# Design review: a minibinder against a Persicobacter recombinase

The starting design was an 89-residue helical minibinder with a loop forming its C-terminal tail. How it sat on its target, a recombinase from Persicobacter, was uncertain, as modelling could not place it reliably. All structures and changes in binding described here were computed, not measured.

Target sequence: MDEYEQWEAEVKKLQEENEGVLKGFQDYLERSGLSEKTIRVHVGNIEFFGNDYLTREDPTSLADGWSMIDEFLGYYFVRKCMWSSPATTRQYITSFKKFYAYYYEVGGISKETLEKVKFELKEGKEDWIDAHGELDELLGWDW

Starting design: SSLEEDKKKLKELADEAADILEEGNIDVKEAVEKADETVAKTKDPAKIVKEFAKQFMEAVGGDQELARKFQRAVERIGLPGLSNLRVKQ

The predicted pose of the binder on its target:
């Protein structure tokens, strides 16, 4: 009981911290000249990843959570999220690129971490997109 | 979970879905009727939730923000036996 309550408190604290990080990201995107609709997509994607995905078990910061992008886009998103598709996967990849570039700029991650993120996104993209078609073919029948 | 508990959770989910549709300025009357028909025809909670998700995605025209809100409601309410909410786009 105390352990569960402590976990809930940690999740809430992390999500409150993420609120500040996401506001900074929103301001960054606004300065880049993106439309309000496009900004909502990117902020919403990072919000879901940071607040919903990274807090499912041990709460994990956005700074540390970059290492979970492969599991997120290649497994969780494809199988669990009702809006997942090749198109929304490409949107998430763009959102991750923009977010971690921002986060590096403001000192939230190291340059080494940013380069690892870029590499992960480049190397994983085809497999993550192909996973949607592979799952549809495997299930091959109307639901 | 028990059948009574599952029915209570399904009702809560339907109510949340209606609230989300209203927030998106989408008429809920048809959605409520489709949801009632689904419950009348299908007794498996997992199949009901999948059909709700399909109906919801059709109603919102693929709006991702509203879809995320619906998925959060499904996960918060915690209907057992669900392993895949993916809806073919």
């Amino acid at each position: 009981m105390d352990e569960y309550e402590q976990w809930e408190a940690e999740v809430k604290k992390l999500q409150e911290e993420n609120e500040g990080v996401l506001k900074g990201f929103q301001d960054y995107l606004e300065r880049s000249g993106l439309s309000e609709k496009t900004i909502r997509v990117h902020v919403g994607n990072i919000e879901f990843f940071g607040n919903d995905y990274l807090t499912r078990e041990d709460p994990t910061s956005l700074a540390d959570g970059w290492s979970m992008i492969d599991e997120f886009l290649g497994y969780y998103f494809v199988r669990k999220c009702m809006w997942s598709s090749p198109a929304t996967t490409r949107q998430y990849i763009t959102s991750f690129k923009k977010f971690y570039a921002y986060y590096y700029e403001v000192g939230g991650i190291s340059k080494e971490t940013l380069e690892k993120v870029k590499f992960e996104l480049k190397e994983g993209k085809e497999d993550w997109i192909d996973a949607h078609g592979e799952l549809d073919e495997l299930l091959g029948w109307d639901w | 979970s028990s059948l009574e508990e599952d029915k209570k959770k399904l009702k809560e989910l339907a109510d949340e879905a209606a609230d989300i549709l209203e927030e998106g300025n989408i008429d809920v009357k048809e959605a409520v009727e489709k949801a009632d028909e689904t419950v009348a025809k299908t007794k498996d909670p997992a199949k009901i939730v999948k059909e709700f998700a399909k109906q919801f995605m059709e109603a919102v025209g693929g709006d991702q923000e509203l879809a995320r809100k619906f998925q959060r409601a499904v996960e918060r309410i915690g209907l057992p036996g669900l392993s895949n909410l993916r809806v073919k786009q």

Each candidate was made by substituting binder residues in the working design, the best so far, and was judged against it.

## Helices 3 and 4 and the tail

The first candidate combined Q71→M and E75→R in helix 4, where neither original residue had a known partner. Predicted affinity diminished versus the starting design. The substitutions removed a polar amide and reversed a charge, but without a dependable pose the loss could not be traced to either.

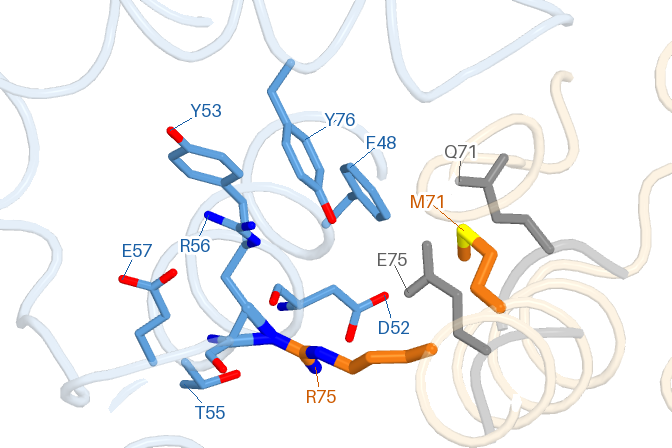
Q71→M and E75→R near target F48, D52, R56 and Y76, with old side chains gray, new ones orange and target residues blue. Throughout, dashed lines are the polar contacts of just the one model drawn; the description keeps to bonds found in a majority of the models.

L85→W and R86→V changed two tail residues whose contacts were also unknown. The pair made predicted binding weaker. With a bulkier ring and one less positive charge, the binder still had no clear placement.

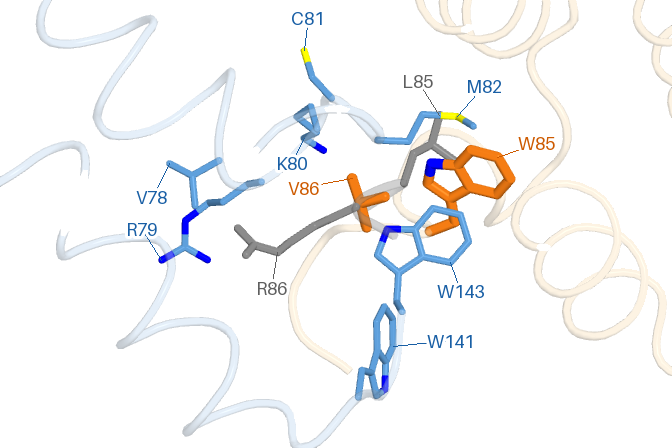
L85→W and R86→V beside target residues V78 to M82, W141 and W143.

Q64→E and Q71→N altered two helix 4 glutamines with no assigned contacts, making one acidic and shortening the other. In the model, they seemed unfavorable to binding. The complex remained too uncertain to suggest why.

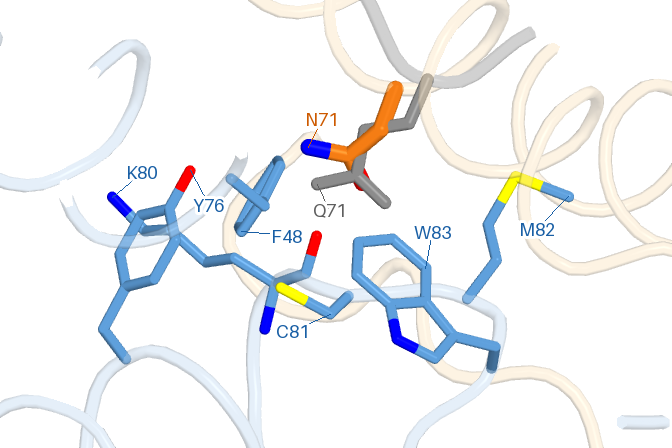
Q71→N with target F48, Y76, K80 and W83.

M57→F in helix 3 came with L85→I in the tail, again at positions without established partners. Carrying both, the binder formed a weaker predicted interaction than the working design. Both side chains stayed hydrophobic while changing shape, but their fit could not be judged.

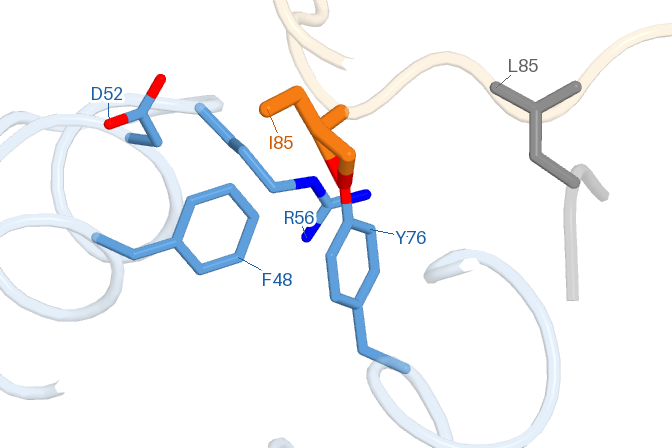
L85→I near target F48, D52, R56 and Y76, with the old binder laid onto the new pose.

F70→V took an aromatic ring from helix 4 and V87→Y added one to the tail, with the original contacts unresolved. As a result, predicted affinity was lost. No trustworthy pose emerged, and the starting sequence remained the working design.

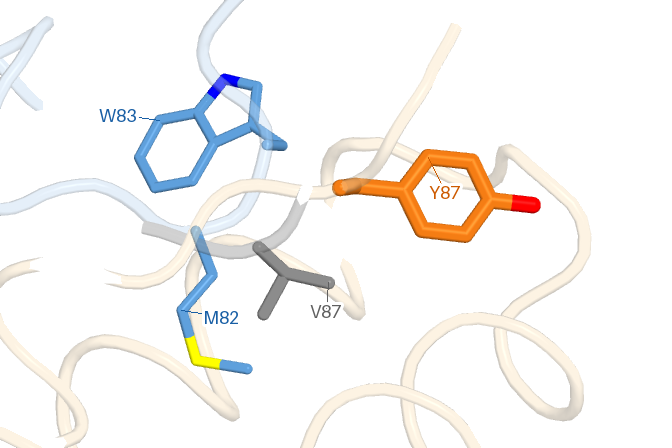
V87→Y with target M82 and W83.

The next candidate replaced two glutamines of undetermined role, through Q55→N in helix 3 and Q71→H in helix 4. Predicted affinity improved greatly, and both were carried forward. In the now defined pose, binder H71 lay against target F48, Y76, K80, C81 and W83, hydrogen bonding to Y76 and the K80 backbone. Binder N55 made no lasting contact. Histidine probably suited this site because its flat ring can both pack among aromatics and form hydrogen bonds, although the two substitutions were never separated.

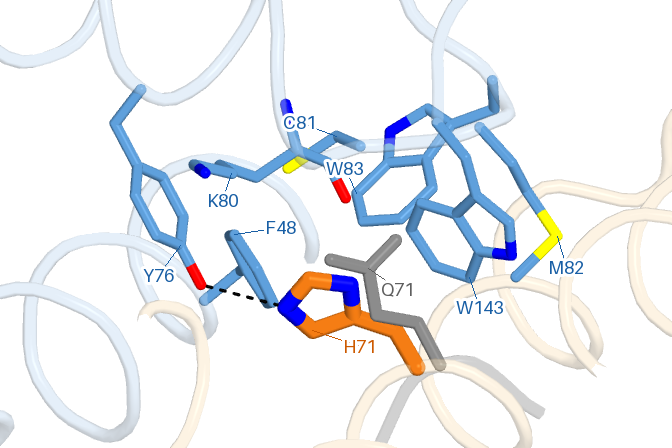
Q71→H among target F48, Y76, K80, C81 and W83.

## Around target D52, Y76 and W143

K50→Y replaced a helix 3 lysine resting on target W141 and W143, while R72→L replaced a helix 4 arginine salt-bridged to target D52. Together they made modelled binding weaker. Binder Y50 kept only target W143, and binder L72 met target F48 and D52. The pose shifted, giving the tail contacts with target R79, H132 and D136, but binder H71 no longer packed against target Y76. The gains apparently did not repay the lost charge pair and packing.

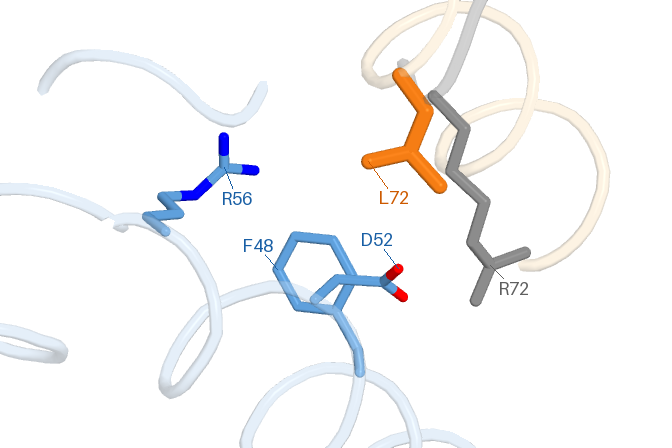
R72→L with target F48, D52 and R56.

H71→V and E75→D changed the histidine in the target's aromatic patch and a glutamate that also hydrogen bonded to target Y76. Placed in the working design, they seemed highly unfavorable to predicted binding, and the pose became uncertain. Valine lacks both the ring and the polar atoms of histidine, and aspartate has less reach than glutamate, so either could have contributed.

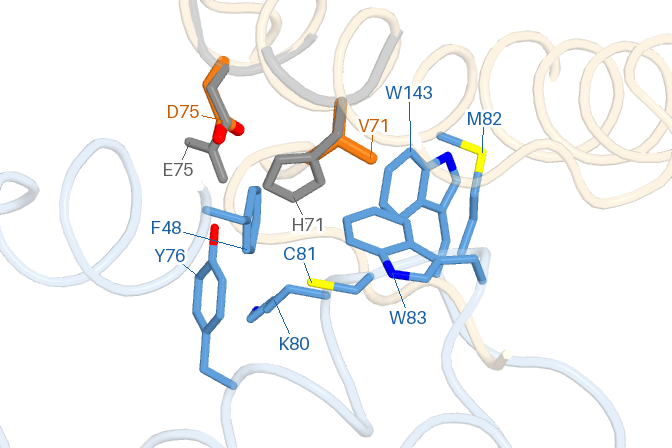
H71→V and E75→D near target F48, Y76, K80 and W83, with the variant laid onto the earlier design's pose.

H71→N replaced the same histidine, alongside V87→P at a tail position with no regular partner. Carrying these, the binder formed a far weaker computed interaction and could no longer be placed reliably. Asparagine may have offered too little packing surface, and proline may have constrained the tail.

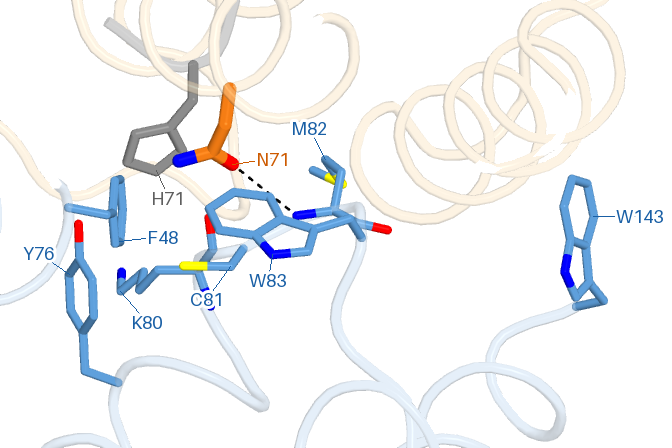
H71→N with target F48, Y76, K80 and W83.

K50→F and R72→N returned to the lysine on target W141 and W143 and the arginine paired with target D52. As a result, much predicted affinity was lost. In a shifted pose, binder F50 touched only target W143, while binder N72 hydrogen bonded to target D52. A short neutral amide was probably a poor replacement for the salt bridge, though position 50 may have shared in the loss.

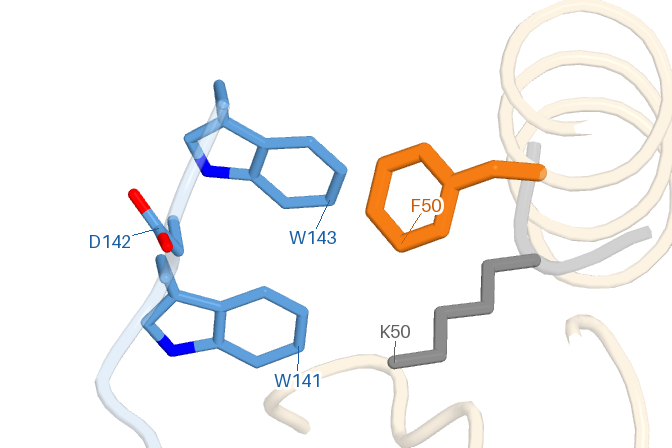
K50→F beside target W141, D142 and W143.

R72→M again changed the partner of target D52, this time with V87→H at the unengaged tail position. Predicted affinity diminished sharply. Binder M72 still lay against target D52, but binder H87 only grazed target Y75 and K80. The binder moved, and its H71 lost packing with target Y76. Methionine's length apparently could not stand in for arginine's charge, consistent with both other neutral replacements at 72.

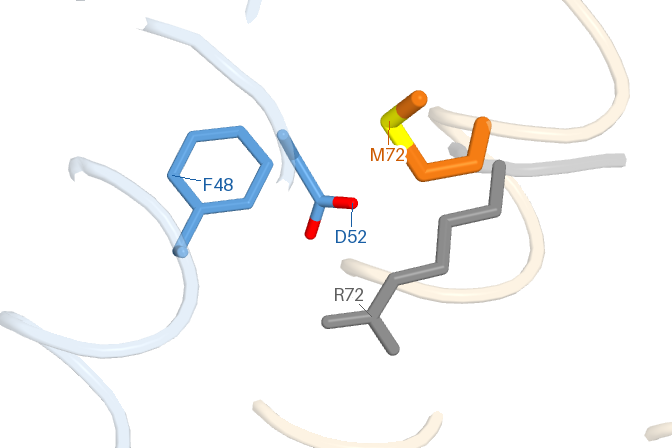
R72→M with target F48 and D52.

V74→L enlarged a helix 4 residue touching target W143, and Q89→N shortened the last residue, which had no stable contact. The pair made predicted binding essentially no different and was not kept. As the pose shifted, binder L74 lost the tryptophan contact and the backbone of binder S83 gained a hydrogen bond to target K80. These changes may have offset each other.

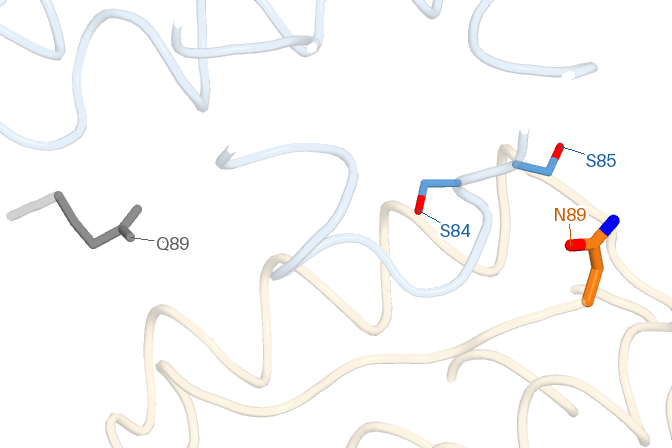
Q89→N near target S84 and S85, with the old binder laid onto the new pose.

## The target's R79 to W83 segment and the interface margins

S83→E and N84→F replaced two small polar tail residues, neither in steady contact with the target. They seemed favorable to binding in the model and joined the working design. Binder F84 settled against target R79, L135 and L139, whereas binder E83 only brushed target K80.

The pose adjusted, adding hydrogen bonds from the binder's L82 backbone to target K80, between the backbones of binder L85 and target R79, and from binder R86 to target H132. Binder K50 left target W141, and binder H71 left target C81. The phenyl ring plausibly anchored the tail on a hydrophobic patch, but its effect was not isolated.

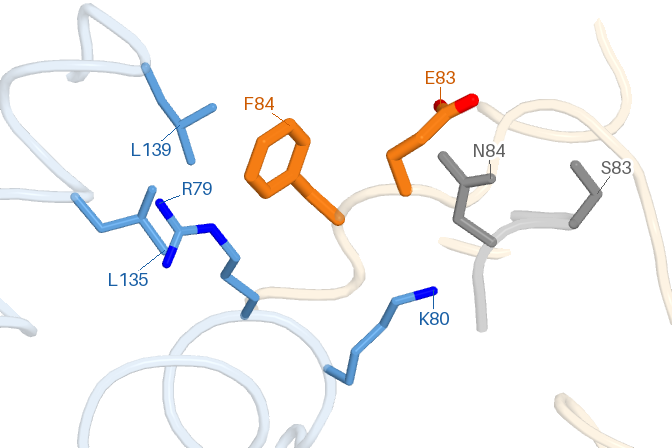
S83→E and N84→F near target R79, K80, L135 and L139, with the old binder laid onto the new pose.

Q64→E changed a glutamine that touched target W83 and hydrogen bonded to target Q91. With it, H71→N replaced the ring held among target F48, Y76, K80 and W83. Carrying both, the binder formed a much weaker predicted interaction. Both new residues touched target W83, and binder N71 kept the bond to the target's K80 backbone, but the bonds to target Q91 and Y76 disappeared along with most of the ring's packing. New tail hydrogen bonds to target R79, K80 and M82 apparently could not compensate.

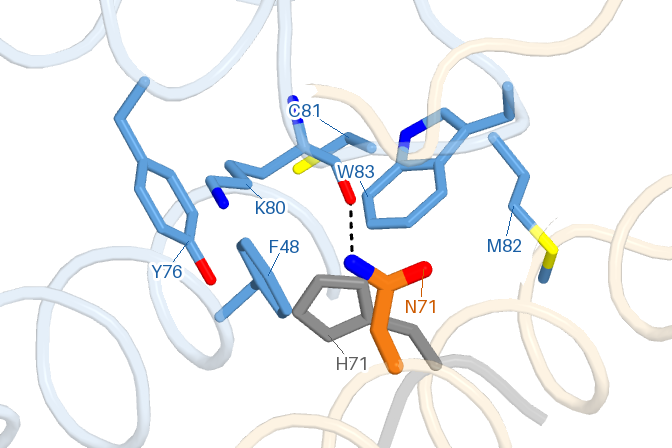
H71→N amid target F48, Y76 and K80 to W83.

T42→E, in a loop, accompanied K50→Q; by this stage neither position held a persistent target contact. As a result, predicted affinity was gained, and both substitutions were kept. Neither new side chain engaged the target, although the backbone of binder E83 acquired a hydrogen bond to target K80. The effect may have been indirect, since local contacts did not explain it.

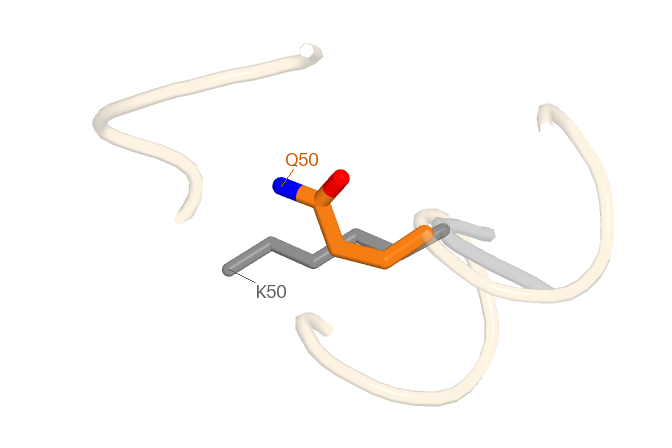
K50→Q, with no target residue close enough to be drawn.

A73→V enlarged a helix 4 residue with no target partner, and L82→Q changed a tail residue whose backbone bonded to target K80. Computed affinity diminished versus the working design. That bond survived and binder V73 stayed out of contact, but binder F84 lost target L139 and binder Q89 lost target S85. Altered packing within the binder may have unsettled the tail.

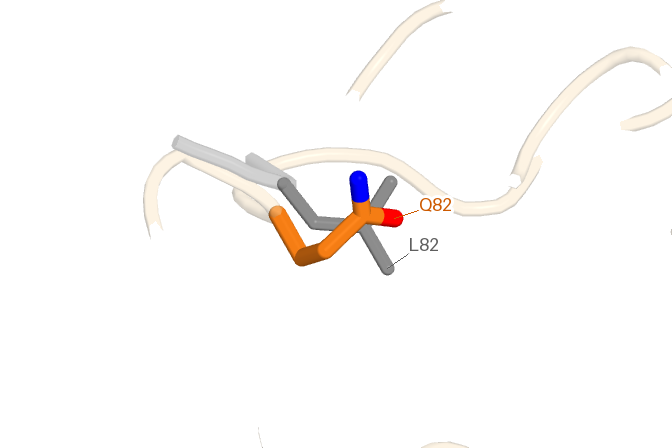
L82→Q, with no target residue near enough to appear.

## The target helix from H132 to L139

F84→V removed the ring lying on target R79, L135 and L139. Its companion, R86→G, removed an arginine that formed a salt bridge with target D136, hydrogen bonded to target V78, S84 and H132, and rested against target H132, L135 and W141. The pair made predicted binding far weaker. Binder V84 held no steady contact, and binder G86 scarcely reached target R79 and K80.

In the altered pose, binder E83 and L85 lost their backbone hydrogen bonds, L85 traded target M82 for W141, and binder H71 regained target C81. Losing two large side chains while adding glycine's flexibility probably loosened the tail.

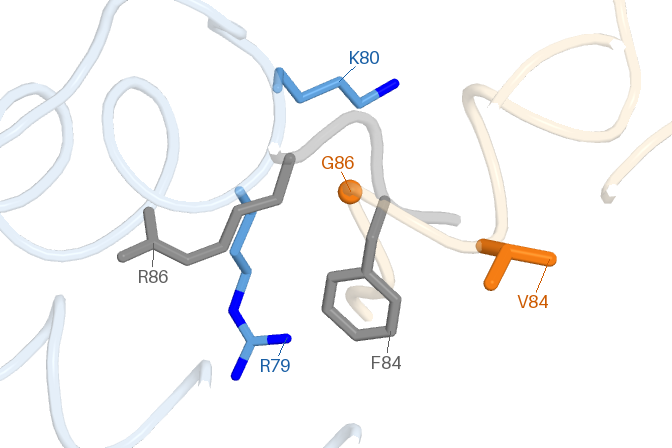
F84→V and R86→G near target R79 and K80, with the old binder laid onto the new pose.

E75→Q neutralized a glutamate that paired with target R56 and hydrogen bonded to target Y76, while R86→A trimmed the arginine reaching target H132 and D136. In the working design, they seemed unfavorable to predicted binding. Binder Q75 only skimmed target Y76, binder A86 made a backbone-to-backbone bond with target R79, and binder A53 picked up target M82. Removal of the salt bridges likely contributed to the loss, perhaps cushioned by the retained binder F84.

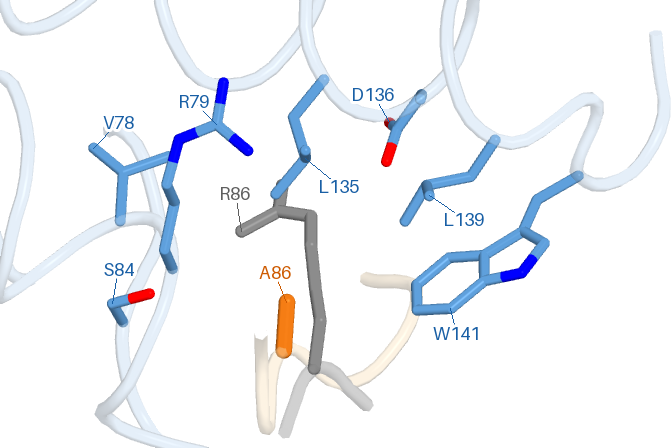
R86→A with target V78, R79, L135, D136 and W141.

## The target surface at G44, F48 and W83

R68→Q shortened a helix 4 arginine lying across target G44, F48 and W83, and I77→L changed a residue with no consistent target contact. Carrying these, the binder formed a far weaker modelled interaction. Binder Q68 kept target F48 and W83 but not G44. Binder M57 lost target W83, binder E83 lost its bond to target K80, and binder Q64 switched from target Q91 to N45, while binder A53 gained target M82. Arginine's reach may have helped seat the helix, although an internal effect of I77→L could not be excluded.

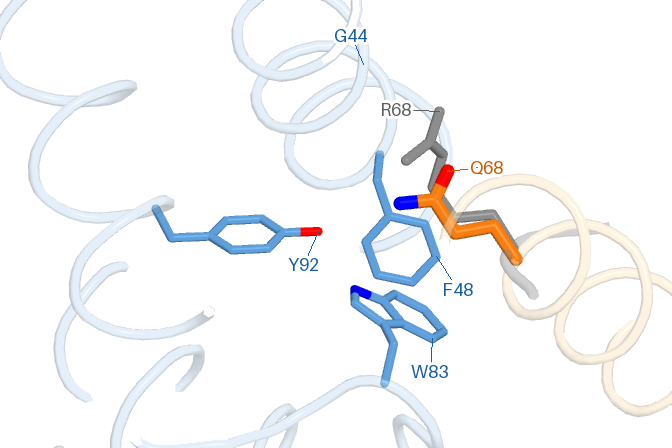
R68→Q with target G44, F48, W83 and Y92.

## The whole interface

The best design overall carried T42→E, K50→Q, Q55→N, Q71→H, S83→E and N84→F. It had a confidently modelled interface and was predicted to bind far better than the start.

Final design: SSLEEDKKKLKELADEAADILEEGNIDVKEAVEKADETVAKEKDPAKIVQEFAKNFMEAVGGDQELARKFHRAVERIGLPGLEFLRVKQ

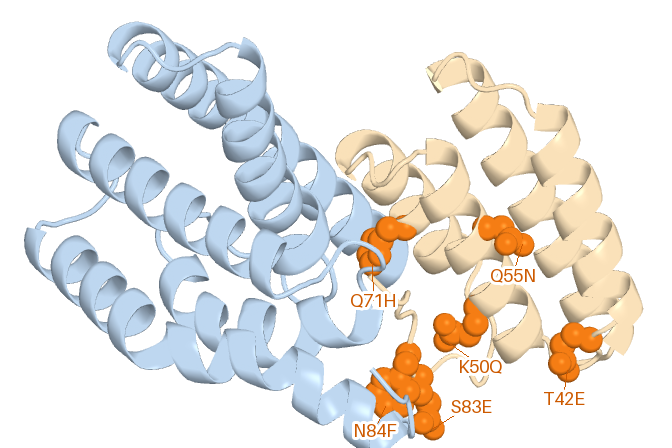
The final complex, with the target pale blue, the binder pale orange and side chains that differ from the start as orange spheres.

The predictions favored a binder that held this target with both helix 4 and the tail. On the helix, they favored histidine at 71, combining ring packing with hydrogen bonds to target Y76 and the K80 backbone. Around it, the preferred side chains were glutamine at 64 for target Q91, a long arginine at 68 across target G44, F48 and W83, a positive charge at 72 for target D52, and glutamate at 75 for target R56 and Y76. Hydrophobic binder M57, A67 and F70 covered target M82 and W83.

In the tail, the predictions favored an aromatic residue at 84 against target R79, L135 and L139, and arginine at 86 for target H132 and D136. Backbone hydrogen bonds from binder positions 82, 83 and 85 to target R79 and K80 completed that grip.

The changes to avoid, on these predictions, were replacing binder H71 with a smaller side chain, neutralizing 68, 72 or 75, and trimming 84 or 86. Because every candidate carried two substitutions, each single-position preference remains an inference from paired changes and modelled contacts.